# Editing a helical minibinder against a DUF1877 protein

The surface covered by the binder was a largely hydrophobic patch on a DUF1877 domain-containing protein from Acidobacteriaceae, formed by several helices and bordered by loops and charged side chains.

Target sequence: MIPEQHALRQLFHQVVSGCYSEHLGIHDLEVTSYVADLLTEFCAADKLYPIHDAEGHPIRDVNGMLAASDPVHGTADSFDAERRVRKHIGDFALFSTGMFPEAAQRARFTGDAGLLDMVRIGKESYSIVSQFNLFEYQNEAAFFGRLAEDFETYMYGLTKVRGELDRLGAPVHLM

Starting 72-residue binder: MSVARIIYNTFKGLLNPDEEEARRLMDTIRRYLRNPDLPPDDRAILRYLLERLEKAYEEMKRERRRRGRRRR

The binder's first helix lay across target Phe12, Phe42, Phe95 and Phe100. Its third ran alongside, from the target's N-terminal helix past Cys43 toward His57 and Arg60. Every structure and outcome here reflects how a prediction model saw the interface, and none was measured at the bench. Each step applied edits to the binder of the best design so far, the incumbent, and was compared with it.

## Step 1: Asp41Glu + Tyr48His

This pair was strongly disfavored by the calculation. Binder Tyr48, in the third helix, had lain against target Glu4, Gln5 and Leu8 and hydrogen-bonded to Gln5. The smaller histidine lost both Leu8 and the hydrogen bond, while binder Glu41 only grazed target Ala7, where aspartate had rested. Either loss could have mattered, and the starting design remained the incumbent.

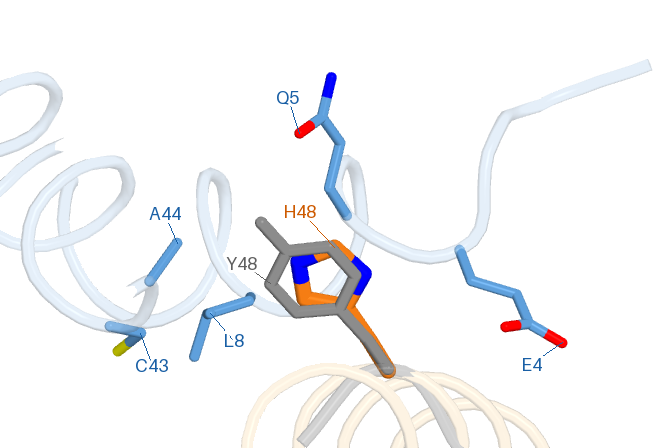
Tyr48His near target Glu4, Gln5 and Leu8, with the old side chain gray, the new one orange and target residues blue. Here and below, any dashes link polar atoms that lie close in one sampled model; only those that persist from model to model count as bonds in the text.

## Step 2: Arg52Phe

Phenylalanine at binder position 52 was predicted to impair binding and was dropped. Arginine had stretched from the third helix along target Cys43 and Ala44, but the ring reached only Ala44. A flexible chain with a polar tip probably suited this spot, near acidic target Asp46, better than a rigid aromatic.

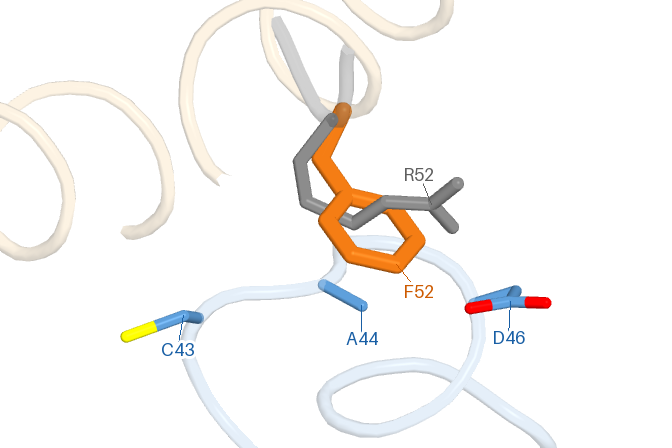
Arg52Phe with target Cys43, Ala44 and Asp46.

## Step 3: Arg66Lys

The calculation saw essentially no difference, so the incumbent stayed. Near the binder's C-terminus, Arg66 had leaned on target His57, whereas lysine hydrogen-bonded to the backbone of target Glu55. One peripheral contact apparently substituted for another.

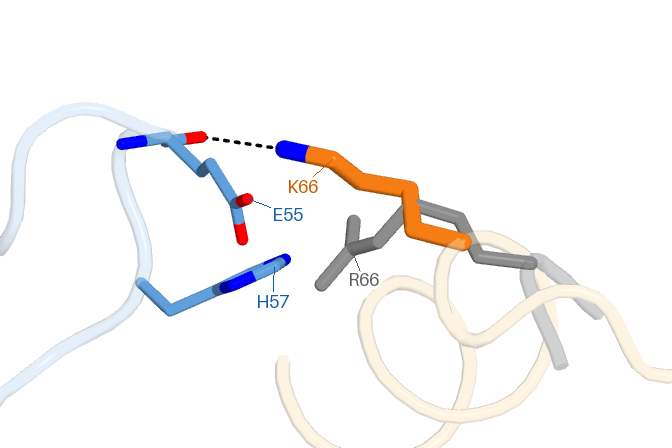
Arg66Lys with target Glu55 and His57.

## Step 4: Asn9Tyr

Asn9Tyr was predicted to improve binding and became the incumbent. Neither side chain at this first-helix position kept any consistent contact with the target, so the contacts do not explain the gain. An effect on the binder's own helix or fold is possible, but that is conjecture.

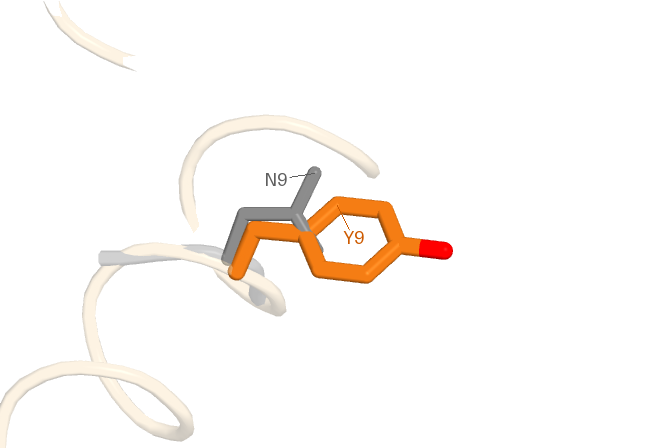
Asn9Tyr, with no target residue near enough to draw.

## Step 5: Ala44Ser + Tyr48Trp

The double mutant was inferior by the score and was set aside. Binder position 44 only brushed target Glu4 and Ala7 as either alanine or serine. Binder Trp48 kept tyrosine's neighbors and added target Cys43, but gave up the hydrogen bond to Gln5. Histidine had lost that bond too, which hints that tyrosine fitted best here, although both replacements came with a second edit.

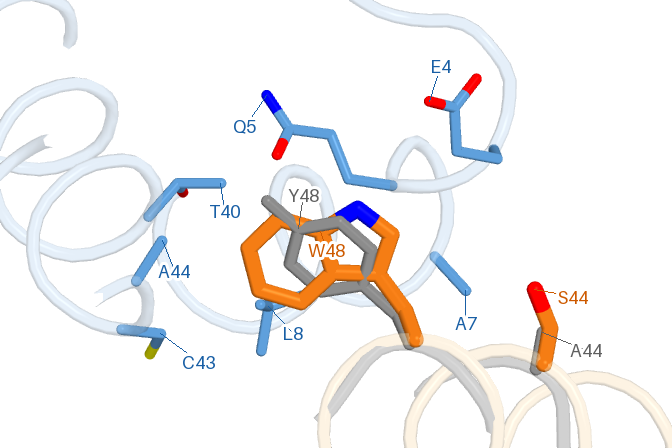
Ala44Ser + Tyr48Trp with target Glu4, Gln5, Ala7, Leu8 and Cys43.

## Step 6: Arg5Ala + Asp41Ser

Together these edits were predicted to be neutral, and neither was kept. In the binder's first helix, Ala5 touched target Gly169 just as arginine had, while binder Ser41 largely withdrew from target Ala7. Since that withdrawal was tolerated, the similar one in step 1 looks a less likely culprit than the loss of Tyr48.

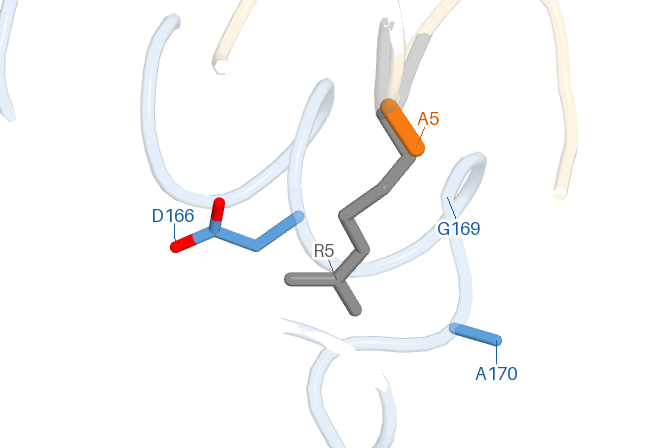
Arg5Ala with target Asp166, Gly169 and Ala170.

## Step 7: Leu15Phe

The calculation disfavored this edit by a wide margin, leaving the incumbent in place. Binder Leu15, in the first helix, had nestled among target Phe92, Phe95, Phe100 and Phe109, with a backbone hydrogen bond to Arg108. Phenylalanine lost Phe92, Phe109 and that bond, and met target Leu48 and Ala103 instead.

The whole binder also moved, separating its Ala4 from target Leu168, its Phe11 from target Leu39 and its Tyr48 from target Glu4. In this background, the ring seemed too bulky to fit without displacing the helix.

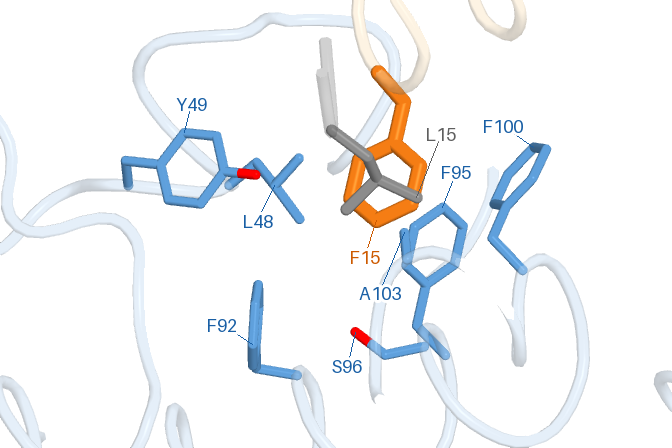
Leu15Phe with target Leu48, Phe92, Phe95, Phe100 and Ala103.

## Step 8: Arg5Lys + Leu15Met

This combination scored level with the incumbent and was not adopted. Binder Met15 touched the same target phenylalanines as leucine, though the backbone bond to Arg108 disappeared. A flexible hydrophobic chain could presumably adapt where the ring had not. Binder Lys5 traded arginine's contact with target Gly169 for a salt bridge to Asp166, with no net gain for the pair.

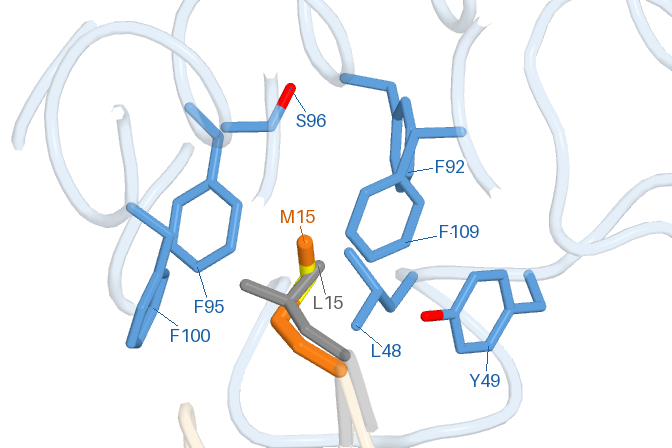
Leu15Met with target Phe92, Phe95, Phe100 and Phe109.

## Step 9: Phe11Leu + Ala44Glu

These edits were predicted to be beneficial, and both passed into the new incumbent. Binder Leu11, at the center of the patch, retained target Phe12, Phe42, Cys43, Phe95 and Phe100 while releasing Leu39 and Met99. Binder Glu44 reached much farther than alanine, lying against target His6 and Ala7 and hydrogen-bonding to the Ala7 backbone.

The neighbors readjusted as well. Binder Ile7 took over from Ile45 in contacting target Leu11, and binder Leu15 gained a backbone hydrogen bond to target Tyr49. A smaller central residue may have let the helix settle, or glutamate may have secured the edge; this step could not separate the two.

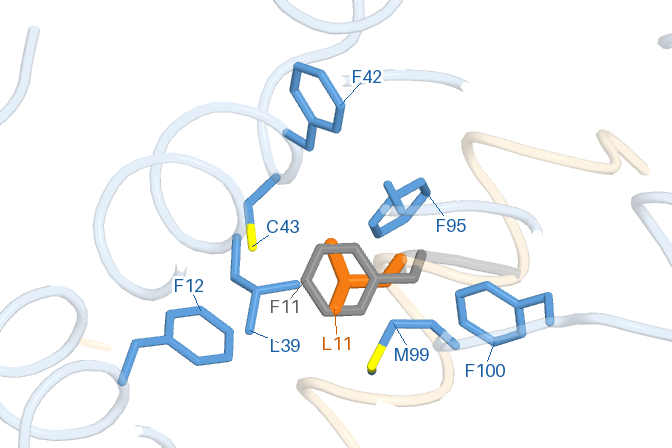
Phe11Leu with target Phe12, Leu39, Phe42, Cys43, Phe95, Met99 and Phe100.

## Step 10: Arg5Ile + Ala56Met

The result was far inferior by the score and was discarded. In the incumbent, binder Arg5 now formed a salt bridge with target Asp166, whereas isoleucine touched only Gly169. Binder Met56, in the third helix, lost alanine's glancing contact with target Ala45. Binder Ala4, Ile7 and Leu14 also let go of target Leu165, Leu11 and Ala44, respectively. Since Ala5 had been tolerated earlier, the missing charge alone is a doubtful explanation, and either edit might have unseated the first helix.

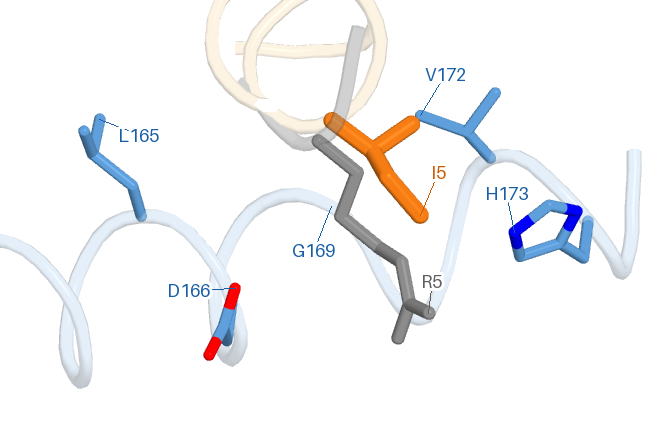
Arg5Ile with target Leu165, Asp166 and Gly169.

## Step 11: Leu14Val + Arg52Gln

Predicted binding was about unchanged, and the incumbent held. Binder Leu14 had covered target Cys43, Ala44 and Ala45 and made a backbone hydrogen bond to Tyr49; the shorter valine touched only Ala45 and Leu48. Binder Gln52 lost the salt bridge that arginine now made with target Asp46, but kept both Cys43 and Ala44. Together with step 2, this suggested that a flexible polar chain mattered more at position 52 than charge did.

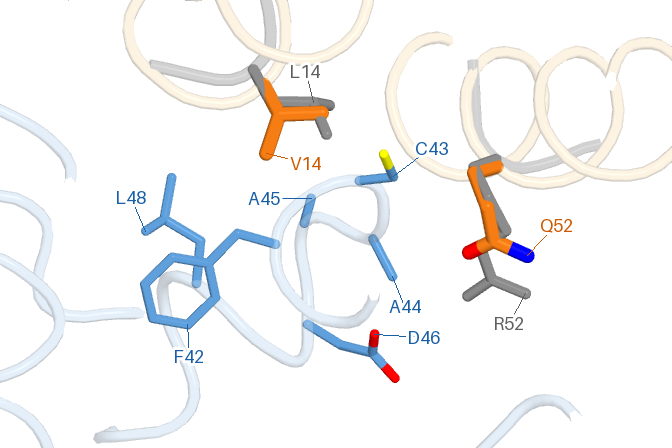
Leu14Val + Arg52Gln with target Cys43, Ala44, Ala45, Asp46 and Leu48.

## Step 12: Ile7Ala + Leu15Phe

The calculation neither favored nor disfavored this pair, which was not retained. Binder Ala7 kept target Phe12 but lost isoleucine's contacts with target Leu8 and Leu11. Binder Phe15 preserved leucine's contacts with target Phe92, Phe95, Ser96 and Phe100 and the Tyr49 backbone bond, and added Ala103 and Phe109.

The same ring had been very costly in step 7. Smaller binder residues at positions 11 and 7, on the same helical face, may have made room for it, or its gains may have offset the loss of isoleucine.

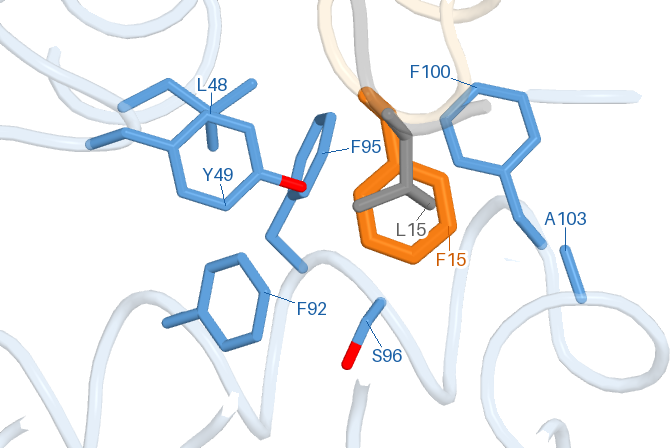
Leu15Phe with target Phe92, Phe95, Ser96, Phe100 and Ala103.

## Step 13: Leu11Val + Glu44Asp

Shortening both side chains was predicted to be severely deleterious, and the variant was rejected. The model could no longer place the binder reliably, so no new contacts can be described. Valine may have been too short to span target Phe12, Phe42 and Phe95, and aspartate too short to reach the target Ala7 backbone. Both also favor helices less than the residues they replaced.

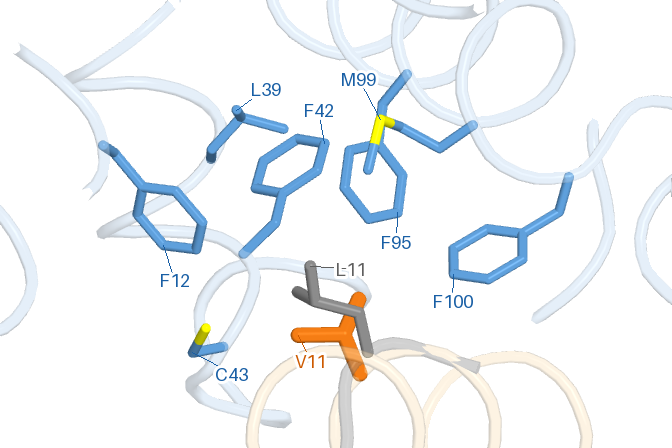
Leu11Val with target Phe12, Phe42, Cys43, Phe95 and Phe100.

## Step 14: Asp42Phe

This edit was predicted to impair binding heavily and went no further. Binder Asp42 had no lasting target partner, while phenylalanine reached Val172 and Met175 at the target's C-terminus. Meanwhile, binder Ile7 lost target Leu11. Engaging the tail may have disturbed the main interface, or the binder may have needed aspartate near the start of its third helix, where negative charge is often stabilizing.

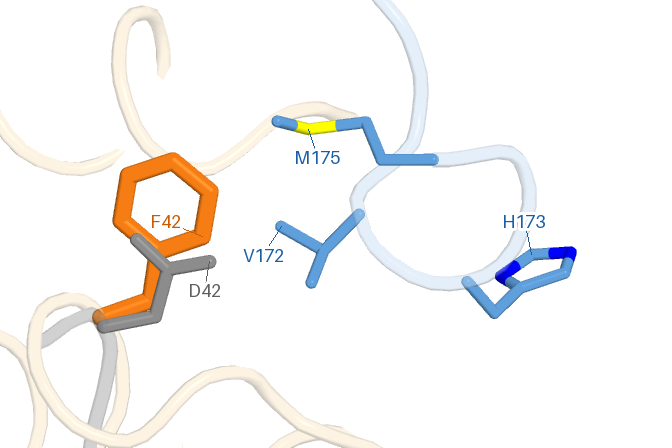
Asp42Phe with target Val172, His173 and Met175.

## Step 15: Val3Leu

Val3Leu was disfavored by the calculation, so valine stayed. At the start of the binder's first helix, valine had been clear of the target, and leucine merely skimmed target Leu174. So small a change in contacts does not account for the decline.

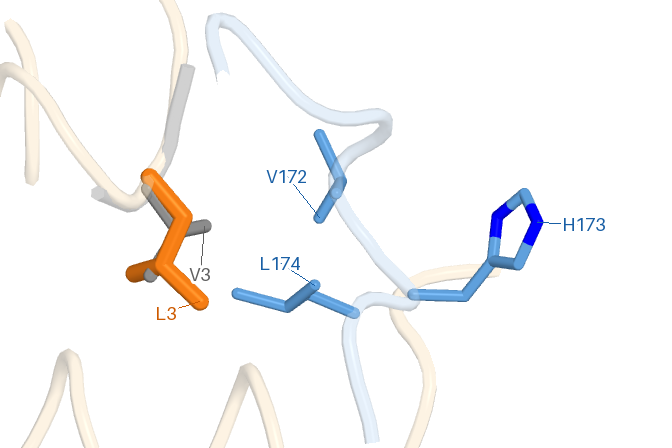
Val3Leu with target Val172, His173 and Leu174.

## Step 16: Glu44Gly

Glycine proved inferior by the score, and glutamate was kept. Binder position 44 lost target His6, Ala7 and the backbone hydrogen bond, and only grazed Glu4. Binder Tyr48 moved from target His6 back to Glu4 and Gln5, and binder Arg52 lost its salt bridge to target Asp46. This single edit supported a role for glutamate, although glycine's tendency to loosen helices may have contributed.

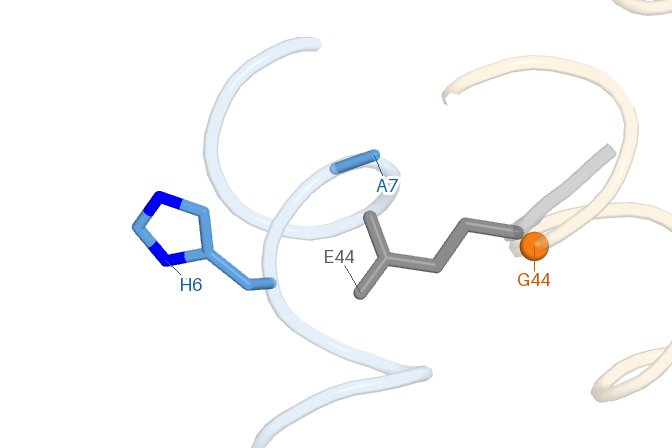
Glu44Gly with target His6 and Ala7.

## Step 17: Arg5Gln

The substitution was predicted to be neutral and did not displace the incumbent. Binder Gln5 replaced the salt bridge to target Asp166 with a hydrogen bond to the same residue, so a positive charge appeared dispensable here.

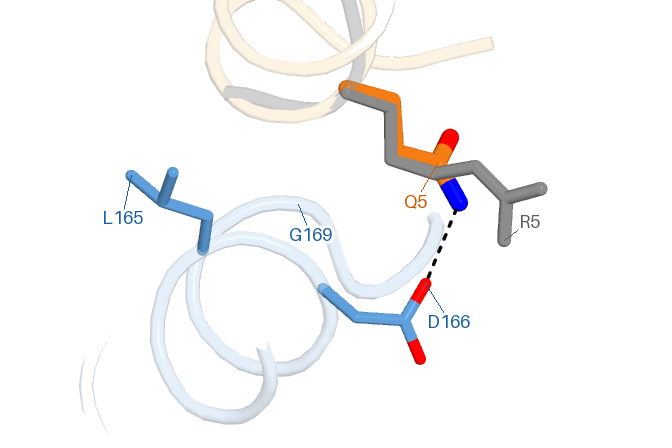
Arg5Gln with target Leu165, Asp166 and Gly169.

## The resulting design

The best design overall came from step 9 and carried Asn9Tyr + Phe11Leu + Ala44Glu. It was superior to the starting design by the score, and its interface was predicted with confidence.

Final binder: MSVARIIYYTLKGLLNPDEEEARRLMDTIRRYLRNPDLPPDDREILRYLLERLEKAYEEMKRERRRRGRRRR

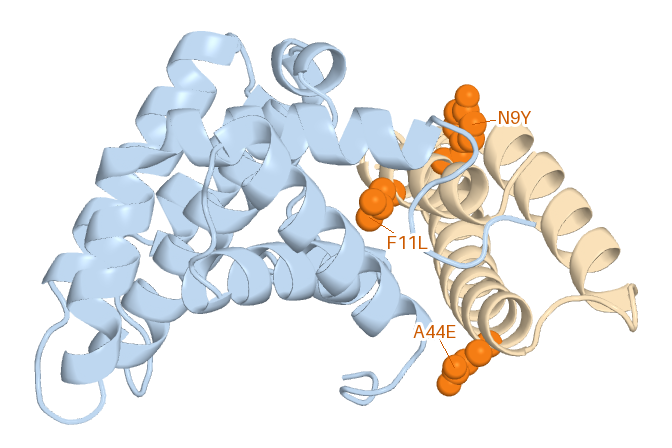
The final complex, with the target pale blue, the binder pale orange and side chains that differ from the start as orange spheres.

## What this target wants

The predictions favored a hydrophobic stripe on the binder's first helix, made of Ile7, Tyr8, Leu11, Leu14 and Leu15, against the target's phenylalanine-rich patch. Medium-sized side chains suited its center. Leucine at 11 was favored in combination with Glu44, while position 15 accepted leucine or methionine and tolerated phenylalanine only with smaller neighbors. Tyr9 helped for reasons the contacts did not reveal.

On the binder's third helix, Ile45 and Leu49 extended the hydrophobic face. The calculation preferred glutamate at 44, reaching target His6 and Ala7, tyrosine at 48 beside target Leu8, and a long polar residue at 52 along target Cys43 and Ala44. Peripheral binder positions 5 and 66 tolerated polar exchanges without predicted gain.

The predictions argued against shortening binder positions 11 and 44 together, glycine at 44, phenylalanine at 52, and Arg5Ile + Ala56Met. They also disfavored larger hydrophobic residues at 3 or 42, where new contact with the target's C-terminal tail came with weaker predicted binding.